Antibody Fv variants against bacterial thioredoxin

The target is bacterial thioredoxin: MKEISDNTFNKEITENNVPVVVDFWAPWCGPCKMITPVMEELDKQYSGKAKFVKVNVDENPTTSQQFRISSIPTIMVFKDGKPVENMVGFRPKSDIEQILNRHI

The starting Fv, numbered sequentially along each chain, is: VH: QVQLVQSGAEVKKPGSSVKVSCKASGYIFILKGIEWVRQAPGQGLEWMGIIAPSLGRTDYNQRFKGRVTITADESTSTAYMELSSLRSEDTAVYYCARYLKEHGSGLALWGQGTLVTVSS VL: DIVMTQTPLSLSVTPGQPASISCRSSQSFPPAFAAFAIHWYLQKPGQSPQLLIYELSKRASGVPDRFSGSGSGTDFTLKISRVEAEDVGVYYCMQVLQQPHTFGQGTKLEIK

The two are predicted to dock like this:
């Protein structure tokens, strides 16, 4: 799963024909680590249907502030360059699938 | 080359407050999570809390019951830990620490420690 | 809070012999995630703690290959294949899965 930055975020969100799922995380966040394998599995499962990327909030304050990220993990779904879903806190795979499938 | 340099030892009376500073070298490191850990004499390590400046967020170990305040000043690349209503059992070495990217979530960088002695 | 219990609390080893330190958590770590949540530190006499093993089994920079970490569920182990005089100090395990982050009570390693 691709890690993106403040400098590349807008390109990655806008230059895709599929929904983009963004995982906001940090290394010190235990629940964020629990989501990582779920997101890696979904990235494979949705290949060609959705794109999965992650943003380290410690390294990327501009993006974090732009979307008012105040709690992690946060999973956002972008479609056509705009946020369409915002999931705060740990979520099981099935919850993420159900929400993402509304936008495919 | 990256260092965390802490303020010097302090002697405090019960009921007072202490504010320990932790200055980070390197421009990027001011934007990363800083964790605070203390060690009473002859005792183990105890996690006190973390500040994540990019989130405007601070999380605390609840055993301190609101006596701990962790802040950061990005203009000086300095984090602070303030412990109020000091008790004799707060006598400890106080460390700041943080992760380095190449070591995942492991606390790879530690300050030298600040001895705080609380005595009457 | 997740309690991390280390055994033994003190260990006296002849140079060149192996050593093993156990760390047990009060809650089971999901198998897929234990590798990201467990760290080991060495505190040499008079020094700050230093990262030894991160993310269960990865050696920090400059750590000799005689140090290894492993484990799953509730049971985690630090091994030293051949103890040297420079290994003297107190070893701590740490979990970062859940806040508050917690350390084991420490294992003091001494040379016989």
């Amino acid at each position: 799963m691709k890690e993106i930055s403040d400098n590349t975020f807008n390109k990655e969100i806008t230059e895709n024909n599929v929904p983009v799922v963004v995982d906001f995380w940090a290394p010190w966040c235990g629940p964020c680590k629990m989501i990582t394998p779920v997101m890696e599995e979904l990235d494979k499962q949705y290949s060609g249907k959705a794109k999965f990327v992650k943003v380290n909030v410690d390294e990327n304050p501009t993006t974090s502030q732009q979307f008012r990220i105040s709690s992690i993990p946060t999973i956002m779904v972008f479609k056509d360059g705009k946020p369409v879903e915002n999931m705060v806190g740990f979520r099981p795979k099935s919850d993420i699938e159900q929400i993402l499938n509304r936008h495919i | 080359q990256v260092q965390l340099v802490q303020s010097g030892a302090e002697v405090k009376k019960p009921g007072s407050s202490v504010k320990v500073s932790c200055k980070a070298s390197g421009y990027i490191f001011i934007l990363k999570g800083i964790e605070w850990v203390r060690q009473a004499p002859g005792q183990g390590l105890e996690w006190m809390g973390i500040i994540a400046p990019s989130l405007g967020r601070t999380d605390y170990n609840q055993r301190f019951k609101g006596r701990v305040t962790i802040t950061a000043d990005e203009s000086t690349s300095t984090a602070y830990m303030e412990l109020s209503s000091l008790r004799s059992e707060d006598t400890a070495v106080y460390y700041c620490a943080r992760y380095l990217k190449e070591h995942g979530s492991g606390l790879a960088l530690w300050g030298q420690g600040t001895l705080v002695t609380v005595s009457s | 809070d997740i309690v991390m219990t280390q055994t033994p609390l003190s260990l006296s080893v002849t140079p060149g012999q192996p050593a093993s330190i156990s760390c047990r958590s009060s809650q089971s770590f999901p198998p897929a995630f234990a590798a990201f949540a467990i760290h080991w530190y060495l505190q040499k006499p008079g020094q700050s703690p230093q990262l030894l093993i991160y993310e269960l089994s990865k050696r920090a920079s400059g750590v000799p290959d005689r140090f290894s970490g492993s484990g799953s569920g509730t049971d985690f182990t630090l091994k030293i294949s051949r103890v040297e005089a420079e290994d003297v100090g107190v070893y701590y395990c740490m979990q970062v899965l859940q806040q508050p982050h917690t350390f084991g009570q420490g294992t003091k390693l001494e040379i016989k």

All structures here are predicted, and every statement about binding is computed from them rather than measured.

Step 1, heavy I50V, is predicted to weaken binding sharply. In the parent sequence, this CDR-H2 isoleucine rests against target W28. Valine is one carbon shorter and may cover the indole less well, although the variant has no reliable bound model to confirm it. Isoleucine stays.

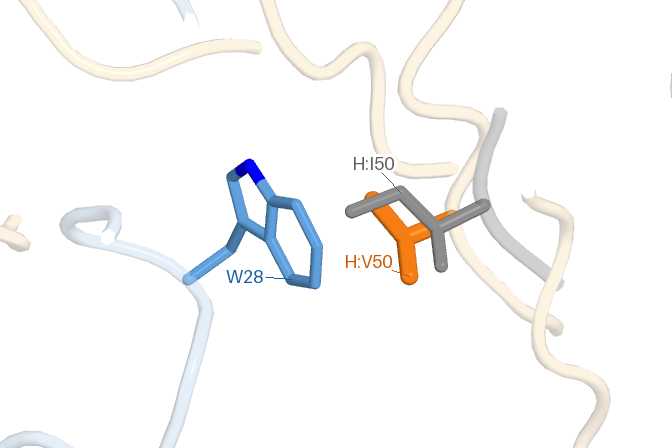
Heavy I50V beside target W28, with the old side chain gray, the new one orange and the target blue. The close-ups each come from a single predicted structure, whose polar contacts are dashed; the text counts only contacts that most of the models share.

Step 2, heavy S105L, is strongly disfavored by the calculation. The CDR-H3 serine lies against target P27, and leucine replaces its small polar side chain with a branched hydrocarbon. The variant's placement is uncertain, so contacts cannot explain the result. The edit is dropped.

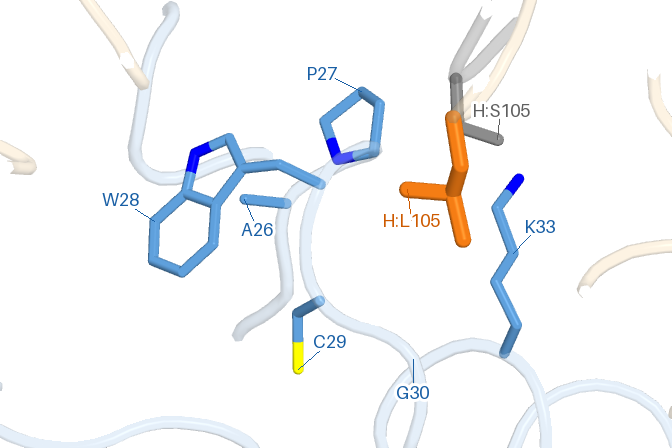
Heavy S105L with target P27, W28, K33 and their neighbors.

Step 3, heavy S105T, underperforms in silico. Threonine keeps a hydroxyl and costs less than leucine, which hints that polarity is useful beside target P27 or that the shape fits less badly. No dependable complex emerges, and serine remains.

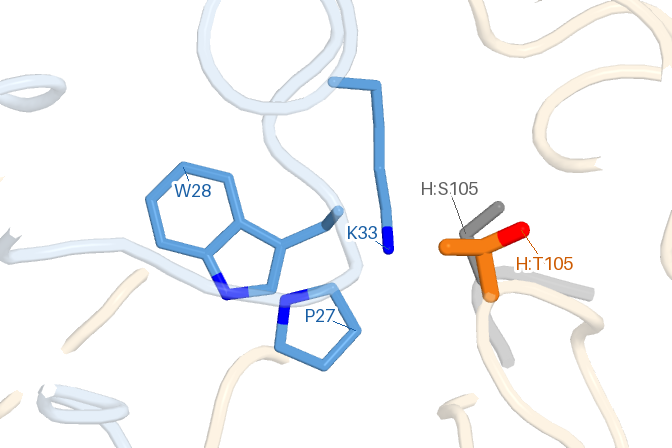
Heavy S105T near target P27, W28 and K33.

Step 4, heavy Y99E, gives a large predicted loss. This CDR-H3 tyrosine contacts target P27, W28 and D58 and hydrogen bonds to D58. The variant cannot be placed with confidence, but glutamate removes the ring and would bring a negative charge toward an aspartate, both plausible costs. Tyrosine is retained.

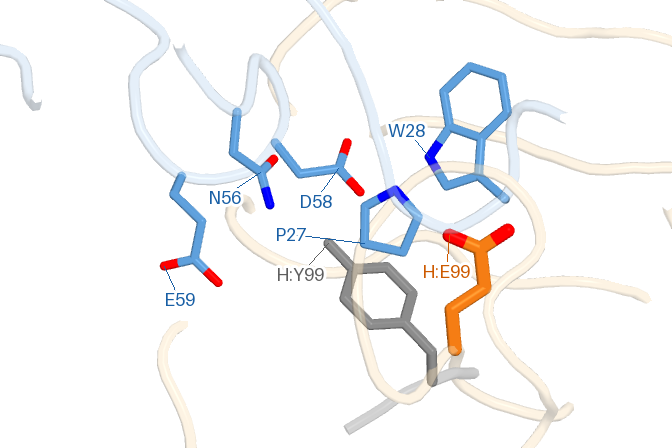
Heavy Y99E laid onto the parent's pose, with target P27, W28, N56, D58 and E59.

Step 5 combines heavy Y99F/S105I and is predicted to weaken binding greatly. The pair removes the hydroxyl that bonds to target D58 and puts a branched hydrocarbon at the position facing target P27. The resulting model is unreliable, and this comparison cannot separate the two effects. Neither edit is kept.

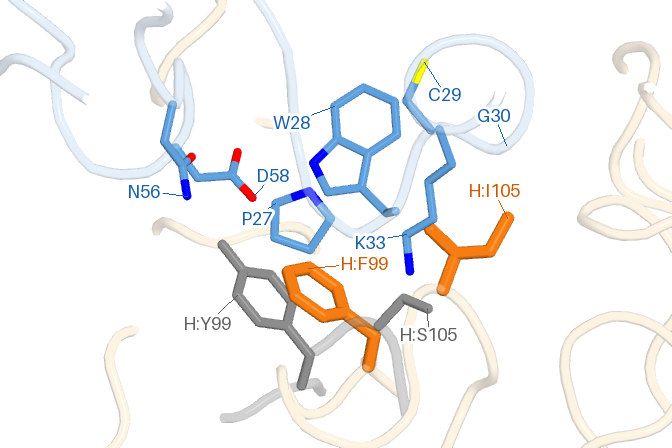
Heavy Y99F/S105I among target residues including P27, W28, K33 and D58.

Step 6, heavy Y99F alone, is heavily disfavored by the calculation, so it could account for the previous loss by itself. Phenylalanine keeps the ring and lacks only the hydroxyl. Although its bound arrangement is unresolved, the natural inference is that the hydrogen bond to target D58 matters. The parent sequence stands.

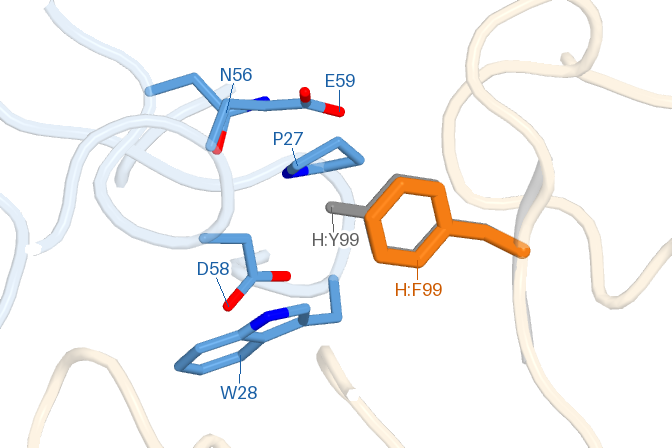
Heavy Y99F laid onto the parent's pose, with target P27, W28, N56, D58 and E59.

Step 7, heavy S54G, brings a predicted loss. The CDR-H2 serine hydrogen bonds to the backbone of target V57 and touches target P61. Glycine has no side chain for either role and may loosen the loop, though the variant's structure is too uncertain to tell. Serine stays.

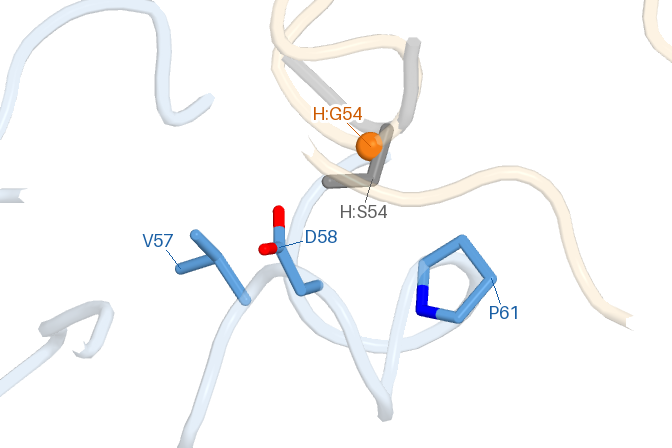
Heavy S54G with target V57, D58 and P61.

Step 8, heavy L55R/R57Y, underperforms badly in silico. In CDR-H2, heavy L55 sits in a hydrophobic patch formed by target W28, V57, I69 and I72, while heavy R57 hydrogen bonds to target S71. Burying a charge in that patch would be costly, and tyrosine may not reproduce the bond. With no trustworthy complex and neither edit tested alone, the cause remains open. Both are discarded.

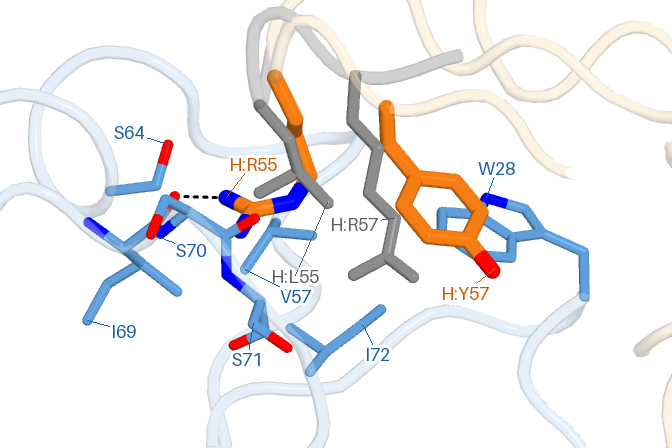
Heavy L55R/R57Y with target residues including W28, V57, I69, S71 and I72.

Step 9, heavy S105D/light A32V, is disfavored by the calculation. It introduces an acid at the position beside target P27 and enlarges a CDR-L1 alanine that only grazes target P37. The prediction does not settle on a binding mode, and the loss cannot be assigned to either edit. The starting design is still the parent sequence.

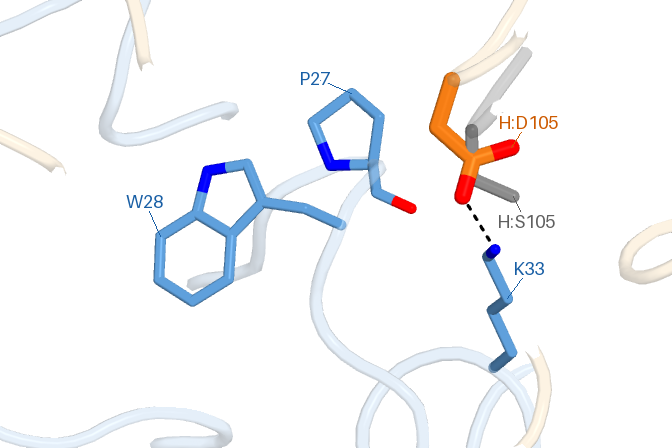
Heavy S105D near target P27, W28 and K33.

Step 10, light V96N, is predicted to strengthen binding. The CDR-L3 valine just brushes target G30, and asparagine makes similarly faint contact with target W28, G30 and K33. The clearer changes lie elsewhere: heavy S105 gains a hydrogen bond to target K33, heavy L55 reaches target S70, and heavy S54 gains a hydrogen bond to target D58 while leaving P61. A polar amide may suit the surroundings of the lysine and let the Fv seat differently. The edit joins the parent sequence.

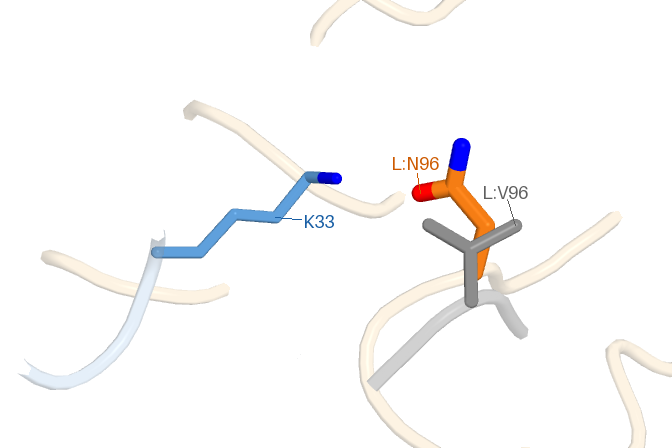
Light V96N beside target K33.

Step 11, light F36L, is favored by the calculation. At this CDR-L1 position, both phenylalanine and leucine lie against target K33 and T36, but with leucine present, light N96 gains a backbone hydrogen bond to target K33. The smaller side chain perhaps preserves the packing while allowing CDR-L3 a closer approach. It is carried forward with light V96N.

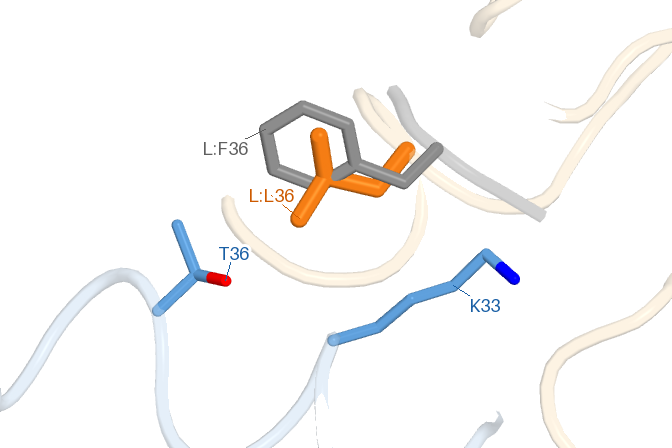
Light F36L with target K33 and T36.

Step 12, heavy S105V, gives a predicted loss. Valine touches target P27 and K33 but cannot make serine's hydrogen bond to the lysine. Light A37 and L97 also lose contact with target K33, while heavy Y99 gains a hydrogen bond to target N56. The poorer hold on the lysine seems to outweigh that addition, and valine is not adopted.

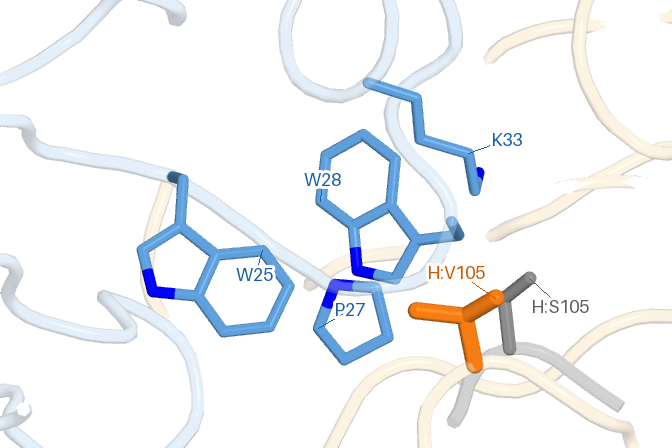
Heavy S105V with target W25, P27, W28 and K33.

Step 13, heavy A52W/light L36N, is predicted to weaken binding severely. The CDR-H2 alanine sits directly against target W28, where a tryptophan may not fit, and asparagine makes the side chain facing target K33 and T36 polar. Either could do harm, and there is no reliable structure to distinguish them. The parent sequence is unchanged.

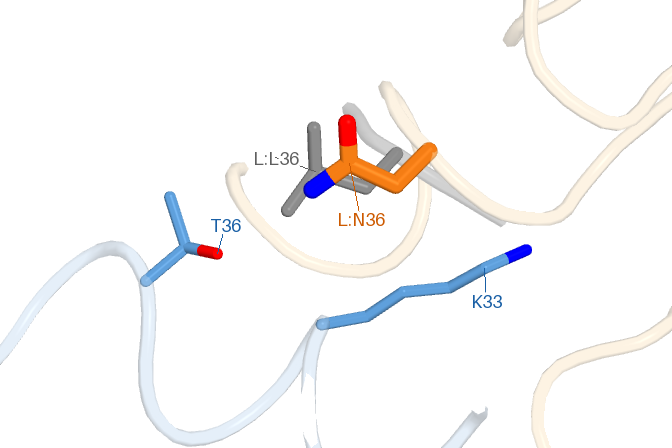
Light L36N with target K33 and T36.

Step 14, heavy Y99H, underperforms in silico. Histidine still meets target P27 and D58 but loses the contact with W28 and the hydrogen bond to D58. Heavy S54 loses its bond to the same aspartate. The smaller ring apparently lacks the reach to do both of tyrosine's jobs, so tyrosine stays.

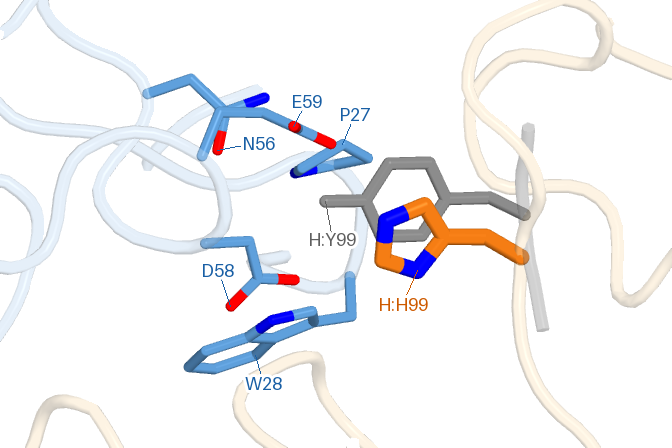
Heavy Y99H with target P27, W28, N56, D58 and E59.

Step 15 applies heavy Y99E to the current parent sequence, and again the predicted loss is large. This time the model is interpretable: glutamate keeps only the packing against target P27, loses the hydrogen bond, and places its charge close to target D58. That supports the earlier suggestion of lost aromatic contact compounded by repulsion. The edit is rejected.

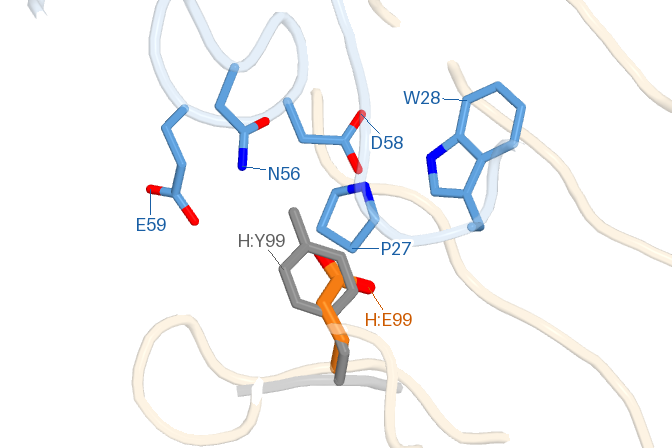
Heavy Y99E with target P27, W28, N56, D58 and E59.

Step 16, light L97F, is strongly disfavored by the calculation. In the parent sequence, this CDR-L3 leucine leans on target K33. Phenylalanine contacts target M34 instead, and neighboring light N96 loses its backbone hydrogen bond to K33. The bulkier ring may displace the loop enough to break that bond. Leucine is kept.

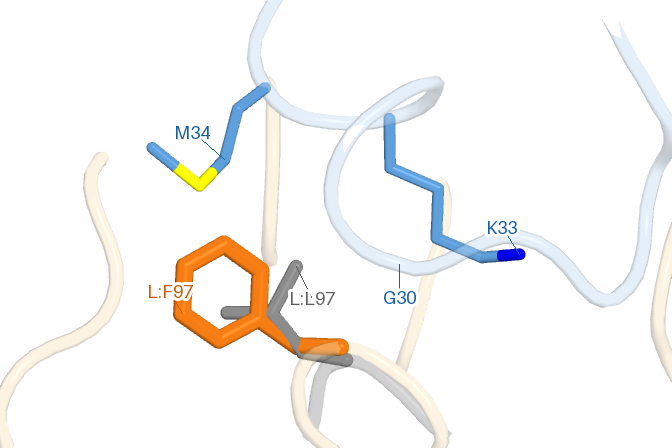
Light L97F with target G30, K33 and M34.

Step 17, heavy S105R/light F33I, outperforms the parent sequence in silico. Arginine lies along target P27 and K33, giving up serine's hydrogen bond and bringing its positive charge near target K54. In CDR-L1, isoleucine keeps phenylalanine's contacts with target M34 and P37. Elsewhere, heavy Y99 adds a hydrogen bond to target E59, and light L97 no longer touches target K33. Arginine's flexible stem may offer packing that shorter, branched residues cannot, or isoleucine may fit its hydrophobic patch better. Neither edit is isolated, so the predicted gain belongs to the pair, and both are kept.

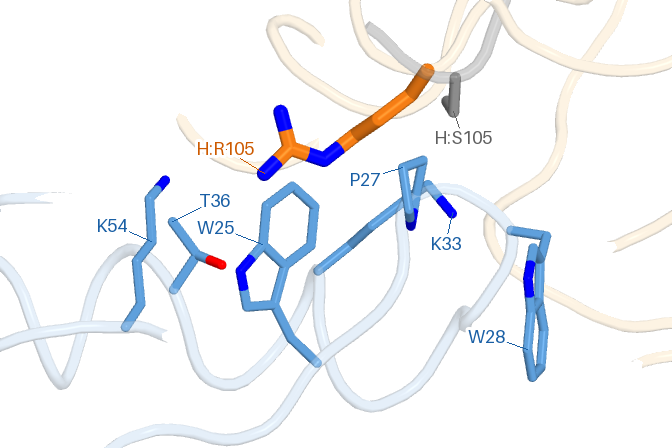
Heavy S105R with target W25, P27, W28, K33, T36 and K54.

The best design overall carries heavy S105R and light F33I/F36L/V96N, and is predicted to bind far more strongly than the start: VH: QVQLVQSGAEVKKPGSSVKVSCKASGYIFILKGIEWVRQAPGQGLEWMGIIAPSLGRTDYNQRFKGRVTITADESTSTAYMELSSLRSEDTAVYYCARYLKEHGRGLALWGQGTLVTVSS VL: DIVMTQTPLSLSVTPGQPASISCRSSQSFPPAIAALAIHWYLQKPGQSPQLLIYELSKRASGVPDRFSGSGSGTDFTLKISRVEAEDVGVYYCMQNLQQPHTFGQGTKLEIK

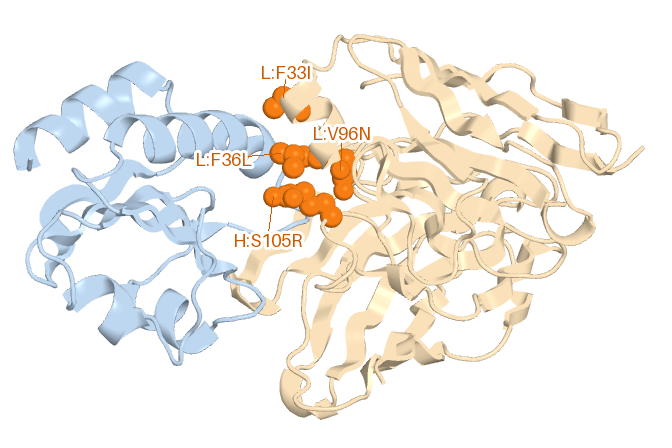
The whole final complex, with the target pale blue, the binder pale orange and side chains that differ from the start as orange spheres.

The predictions favor a binder whose heavy chain surrounds target W28 with close packing and meets target D58 and E59 with polar partners. Tyrosine at heavy 99 is the clearest preference, since it supplies both a ring and a hydroxyl, and phenylalanine, histidine and glutamate all fall short. Heavy I50, A52 and L55 provide the hydrophobic contact with W28. Shortening I50 is disfavored, while the evidence against bulk at 52 or charge at 55 comes only from paired edits. Heavy S54, preferred over glycine, joins heavy G33 in hydrogen bonding to target D58, and heavy K32 forms a salt bridge with target E59. Neither G33 nor K32 is varied here.

Around target K33, M34, T36 and P37, the calculations favor asparagine at light 96 and leucine over phenylalanine at light 36 and 97, choices that go with a backbone hydrogen bond to K33. Isoleucine at light 33 and arginine at heavy 105 are supported only together. The changes to avoid, on these predictions, are an acid or a missing hydroxyl at heavy 99, leucine, valine or threonine at heavy 105, and phenylalanine at light 97.